The starting design is a 76-residue minibinder that lays two helices and their connecting loop against the abasic site processing protein.

Target sequence: MCYSTTLRKTKEEVEERFRARLQIELEYTPFYHMNGFTHGNLYIVPMEYPDELVPAMWGYVPPFGMDDPDAFHKRYNTLNAKSETVFSSNTYKHSIHDKRCLIVADGFHEPHHVNKVSYPYFCHYKDDSLFAFAGLYSELDDDLYSCTIITMPANEQFVHIHNEKKRQPLILDEHWEEDWLLPDLHEPGIKELMKSAFTTKEIEAYPVSRDLYKRGIDTNNKLAIAKKDYPELNEQGSLF

Starting design: SEDDREFIALVKLAIKYIKRNLKRVEHHVRDLENDPDTDRPLTRLIMRNLTEAIIRLILQIQLLIARQRARRRARQ

Helix 1 runs from target Ile24 and Leu144 toward Asp70 and Lys74. The loop forms salt bridges with target Lys74 and Arg215, and helix 2 returns past target Asp218 and Thr38 to Leu26. All structures and binding effects here are computed rather than measured, and may be mistaken. Each trial edits the parent sequence, meaning the best design so far.

## Trial 1

Tyr17Thr/Gln60Phe replaces a tyrosine resting on target Ile24, Glu27, Pro55 and Leu144, and a glutamine hydrogen-bonded to the target's Leu26 backbone. Predicted affinity worsens. Thr17 only grazes Glu27, and Phe60 touches Leu26 without the hydrogen bond. Either loss could be responsible.

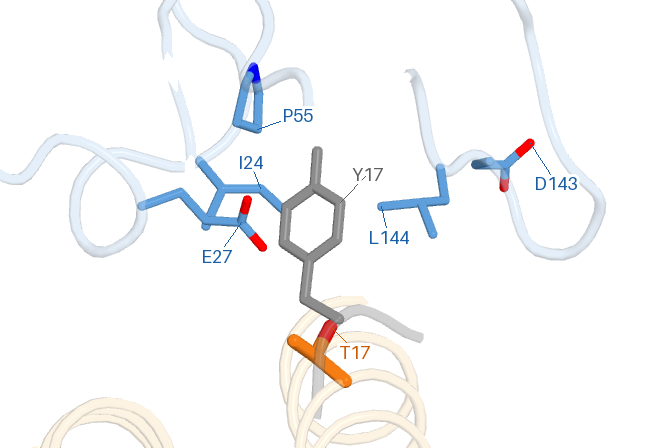
Tyr17Thr near target Ile24, Glu27, Pro55 and Leu144, with the old side chain gray, the new one orange and target residues blue. These views use one predicted model apiece and draw its polar contacts as dashes; the description keeps to bonds found in a majority of the models.

## Trial 2

Arg20Ile/Arg24Pro changes two arginines that form salt bridges with target Asp70. Computed binding is far weaker, and no reliable pose emerges. Lost charge pairing may contribute, as may proline's tendency to break helices.

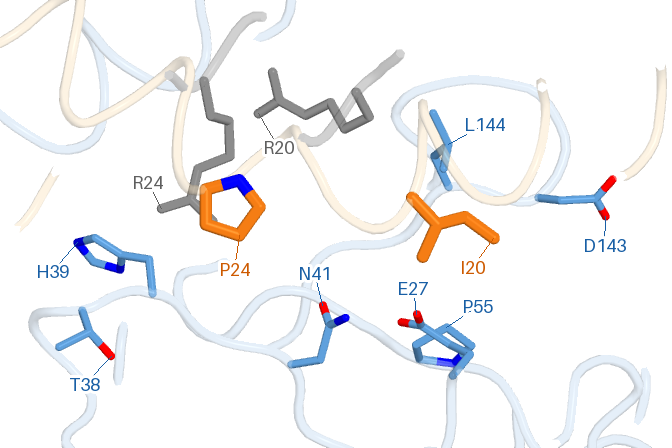
Arg20Ile/Arg24Pro overlaid on the parent pose, near target Thr38, His39 and Leu144.

## Trial 3

Lys16Tyr/Leu63Trp alters a lysine bonded to target Asp143 and the Asp142 backbone, and a leucine against target Leu26. Predicted binding is sharply down, with no dependable placement. Removing a charge beside the acidic loop or crowding Leu26 could explain this.

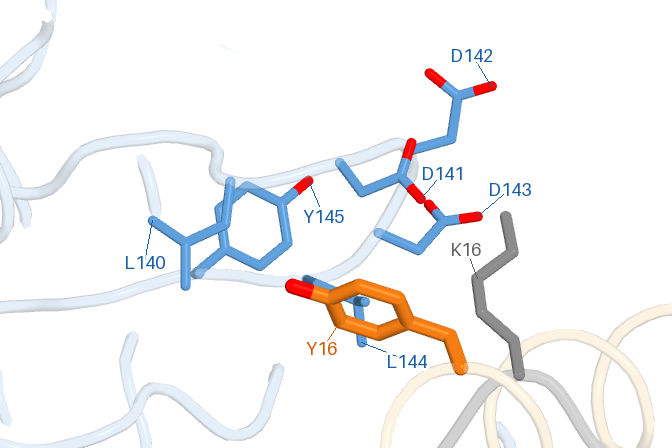
Lys16Tyr overlaid on the parent pose, near target Asp141, Asp142 and Asp143.

## Trial 4

Lys16Tyr/Arg24Leu replaces the same lysine and an arginine that contacts target Met57, Asp70 and the Thr38 and His39 backbone. Computationally, this variant binds much less favorably than the parent sequence. Its pose is uncertain, plausibly because two positive charges facing aspartates are gone.

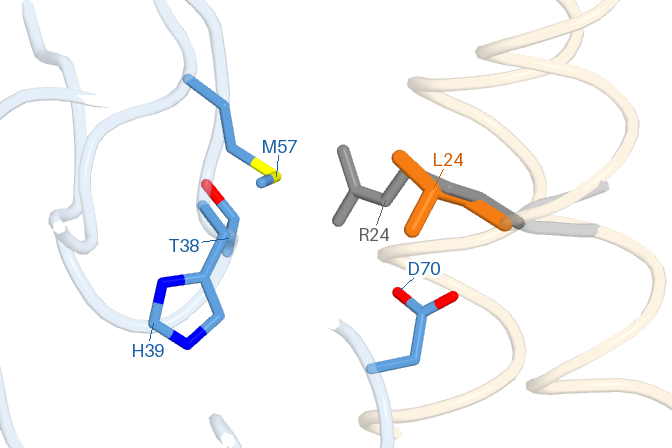
Arg24Leu overlaid on the parent pose, near target Thr38, His39, Met57 and Asp70.

## Trial 5

Asp31Gln/Gln60Gly changes the binder's partners for target Lys74 and Leu26, respectively. The effect is a large reduction in predicted binding, without a trustworthy pose. Glutamine cannot keep the salt bridge and glycine may loosen helix 2, but their effects are not separated.

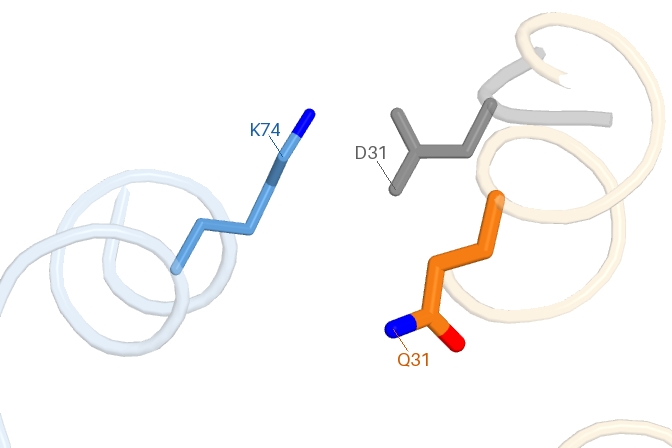
Asp31Gln overlaid on the parent pose, near target Lys74.

## Trial 6

His27Arg/Ile46Thr replaces a histidine against target Asp70 and an isoleucine against target Thr38. Predicted affinity worsens greatly. The complex is too uncertain for contacts to explain why, although threonine offers less nonpolar surface.

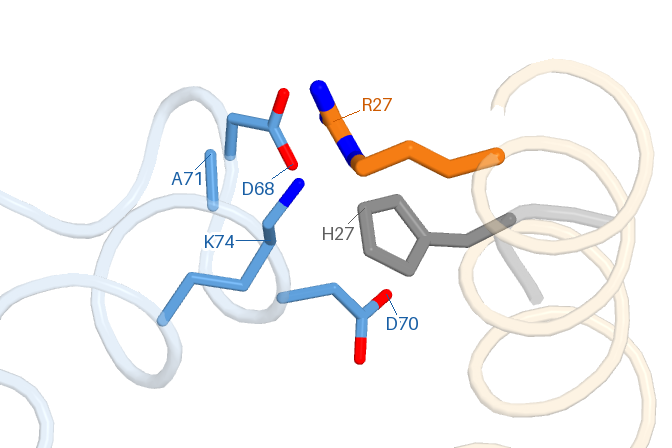
His27Arg overlaid on the parent pose, near target Asp68, Asp70, Ala71 and Lys74.

## Trial 7

Arg20Lys/Arg24Gln exchanges both arginines paired with target Asp70. Computed binding is much weaker. Lys20 still meets target Leu144, but Gln24 only brushes Met57 and Asp70. Neither forms a salt bridge, suggesting that reach matters alongside charge.

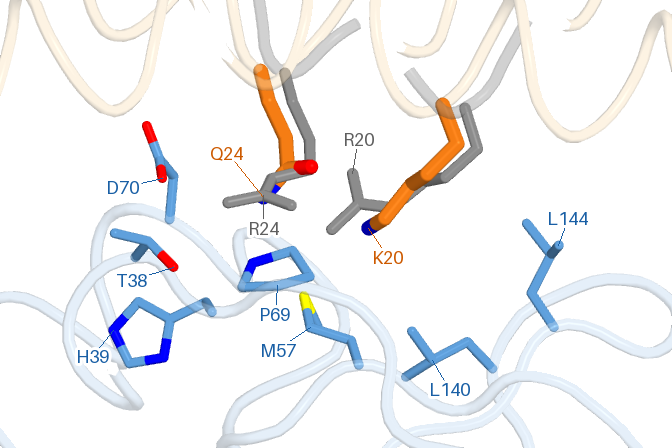
Arg20Lys/Arg24Gln near target Met57, Asp70 and Leu144.

## Trial 8

Leu10Phe enlarges a residue in slight contact with target Gln23 and Ile24. Predicted binding falls steeply, and the binder cannot be placed reliably. The leucine's sparse contacts do not explain so large an effect.

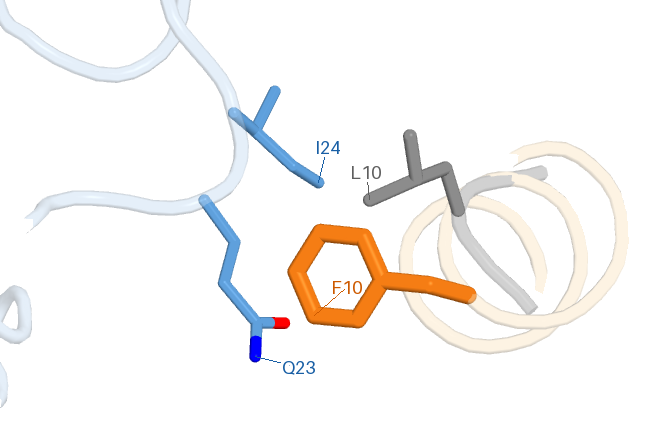
Leu10Phe overlaid on the parent pose, near target Gln23 and Ile24.

## Trial 9

Arg24Tyr changes only the arginine linking target Asp70 with the Thr38 and His39 backbone. The variant is modelled to bind far less favorably, with no settled pose. Tyrosine probably cannot reproduce arginine's combination of charge and multiple hydrogen-bond donors.

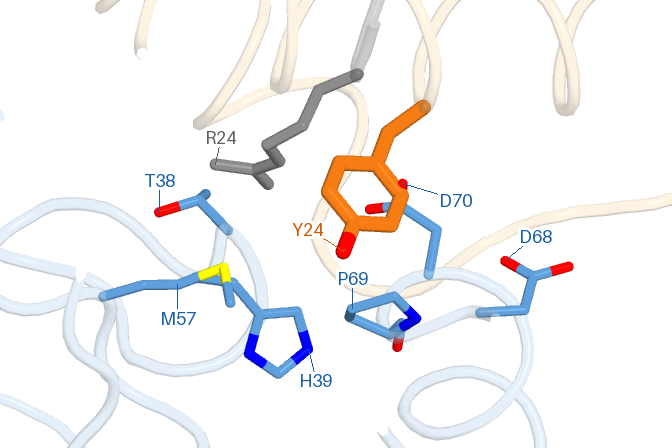
Arg24Tyr overlaid on the parent pose, near target Thr38, His39, Met57 and Asp70.

## Trial 10

Tyr17Arg replaces the ring lying against target Ile24, Glu27, Pro55 and Leu144. The edit boosts predicted binding and is carried forward in the parent sequence.

Arg17 keeps the packing against Glu27, Pro55 and Leu144, adding a salt bridge to Glu27 and a hydrogen bond to the target's Asp143 backbone. Its long stem and charged tip appear to suit this partly nonpolar, partly acidic patch. On helix 2, Arg56 gains a bond to the target's Leu26 backbone and Gln60 and Arg67 engage target Glu25, while Arg48 loses its packing against target Asp218.

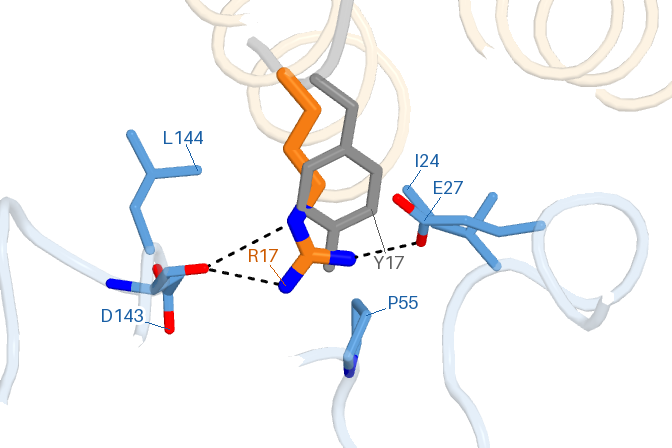
Tyr17Arg near target Glu27, Pro55, Asp143 and Leu144.

## Trial 11

Gln60Phe replaces an amide hydrogen-bonded to the backbone of target Glu25 and Leu26. Predicted affinity worsens relative to the new parent sequence. Phe60 lies against target Ile24, Glu25 and Leu26 but makes neither bond, and binder Arg56 loses its backbone bond too. Packing alone seems a poor substitute along this exposed backbone.

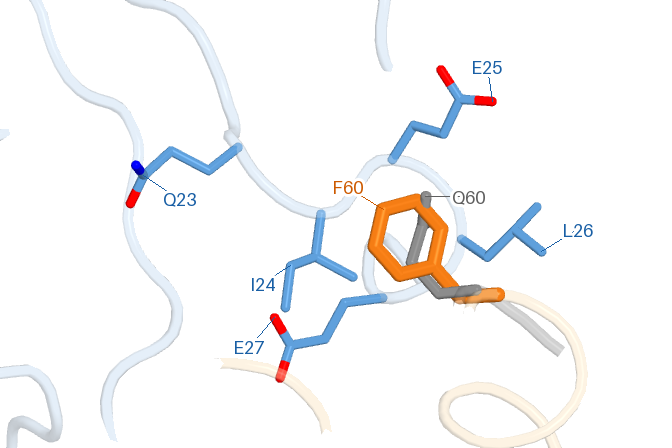
Gln60Phe near target Ile24, Glu25 and Leu26.

## Trial 12

Ile46Phe/Arg56Phe alters an isoleucine against target Thr38 and an arginine bonded to the target's Leu26 backbone. Computed binding is far weaker. Phe46 still meets Thr38, but Phe56 hardly reaches Leu26, and binder Leu63 loses its packing there. Disruption around Leu26 is a plausible cause, though neither edit is tested alone.

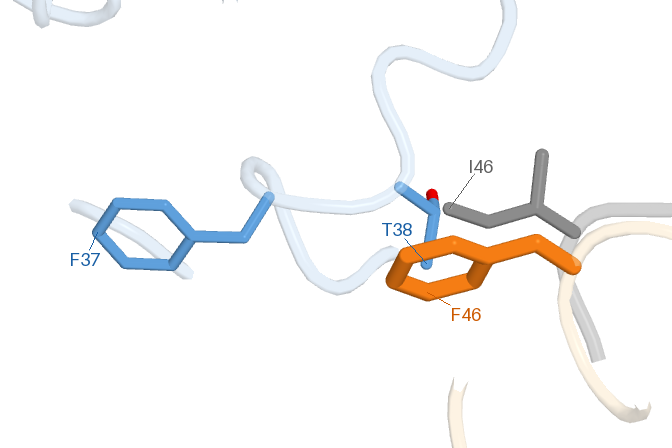
Ile46Phe near target Phe37 and Thr38.

## Trial 13

Asp39Tyr changes the loop aspartate that forms a salt bridge with target Arg215. Predicted binding is far below that of the parent sequence, and the pose is unresolved. The charge pair likely anchors the loop in a way a bulky, neutral ring cannot.

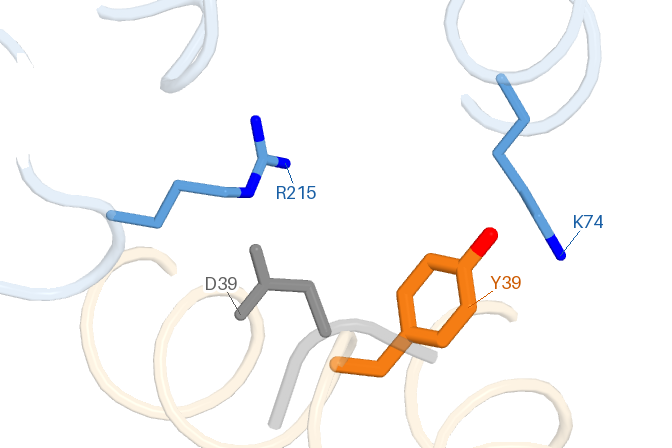
Asp39Tyr overlaid on the parent pose, near target Lys74 and Arg215.

## Trial 14

Arg48Tyr/Gln60Met replaces an arginine paired with target Asp218 and the glutamine bonded to target Glu25 and Leu26. Computationally, the variant binds much less favorably. Tyr48 finds no lasting contact, and Met60 touches target Ile24 and Leu26 without hydrogen bonds. Both polar losses may contribute.

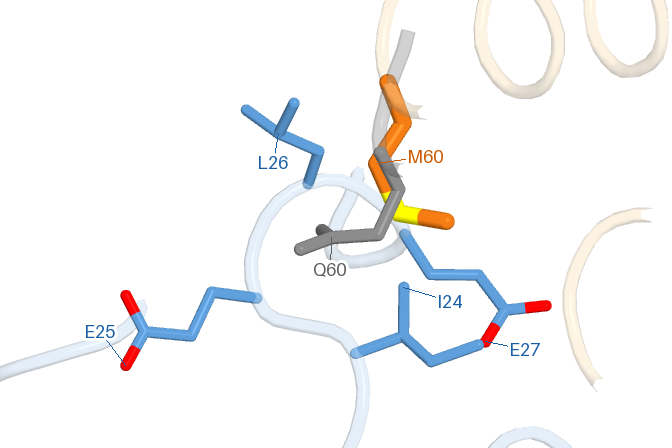
Gln60Met near target Ile24, Glu25 and Leu26.

## Trial 15

Arg20Phe/Thr51Ile changes an arginine that, in this parent sequence, only rests on target Pro69, and a threonine with no steady target contact. Together the edits raise predicted binding, and both are carried forward.

Phe20 sits against target Met57, Leu140 and Leu144, a hydrophobic patch suited to an aromatic ring. Binder Lys23 gains a bond to the target's Asp67 backbone and His27 engages target Asp68 and Ala71, while Arg17 gives up packing against Leu144. Ile51 has no steady target contact either. The contacts point to Phe20, but an indirect contribution from Ile51 cannot be excluded.

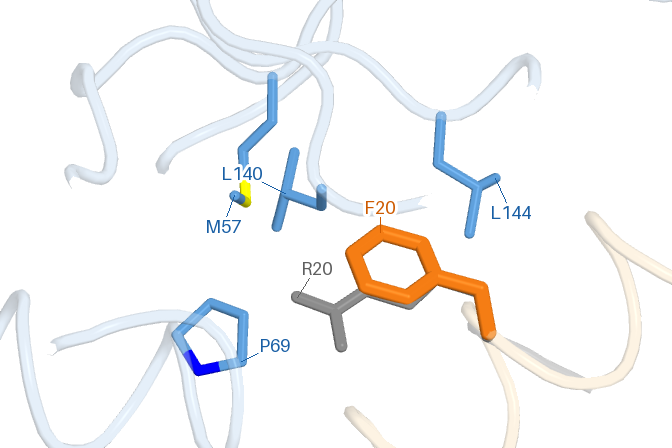
Arg20Phe near target Met57, Pro69, Leu140 and Leu144.

## Trial 16

His27Arg replaces a histidine that hydrogen-bonds to target Asp68 and touches Asp70 and Ala71. Predicted affinity is roughly maintained, and the parent sequence stays. Arg27 forms a salt bridge with Asp68 but approaches the positive target Lys74, so attraction and repulsion may cancel. This hints that Ile46Thr matters in trial 6, although the parent sequence differs.

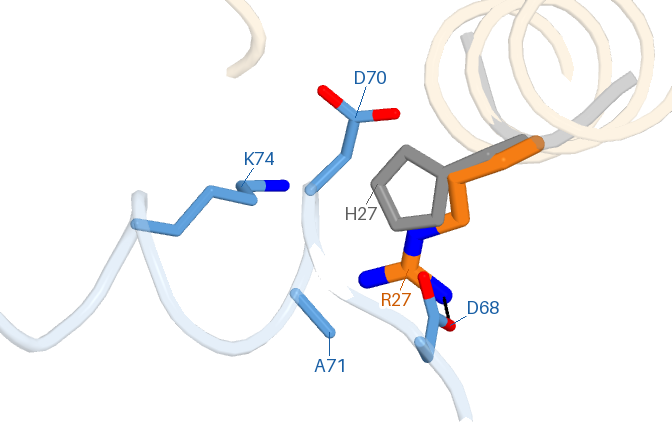
His27Arg near target Asp68, Asp70, Ala71 and Lys74.

## Trial 17

Arg24Phe/Gln60Trp replaces the arginine bonded to target His39 and Asp70, and the glutamine bonded to target Glu25 and Leu26. Computed binding is far weaker, with no credible placement. Lost polar bonds are the likely reason, consistent with the single aromatic edits at both positions.

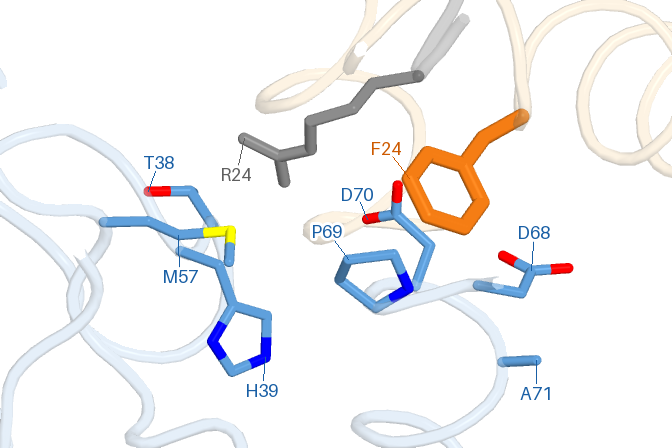
Arg24Phe overlaid on the parent pose, near target His39, Met57 and Asp70.

## Final design

The best design carries Tyr17Arg/Arg20Phe/Thr51Ile. It is predicted to bind far better than the start, with a confidently modelled interface.

Final sequence: SEDDREFIALVKLAIKRIKFNLKRVEHHVRDLENDPDTDRPLTRLIMRNLIEAIIRLILQIQLLIARQRARRRARQ

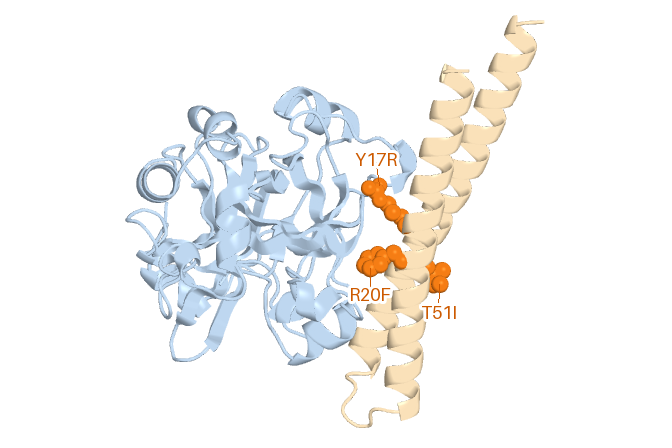
The final complex, with the target pale blue, the binder pale orange and the Tyr17Arg/Arg20Phe/Thr51Ile side chains as orange spheres.

The predictions favor a binder that matches this largely acidic surface with positive charges while covering its hydrophobic patch. On helix 1, that means arginine at 17 for target Glu27, arginine at 24 for target Asp70 and the His39 backbone, and probably phenylalanine at 20 for target Met57, Leu140 and Leu144. Position 27 accepts histidine or arginine. Elsewhere they favor aspartate at 39 opposite target Arg215 and glutamine at 60 for the backbone of target Glu25 and Leu26.

Keeping binder Lys16, Asp31, Ile46, Arg48, Arg56 and Leu63 looks prudent, though that evidence comes only from paired edits. The predictions disfavor phenylalanine at 10 and aromatic rings in place of the polar anchors at 24, 39 and 60.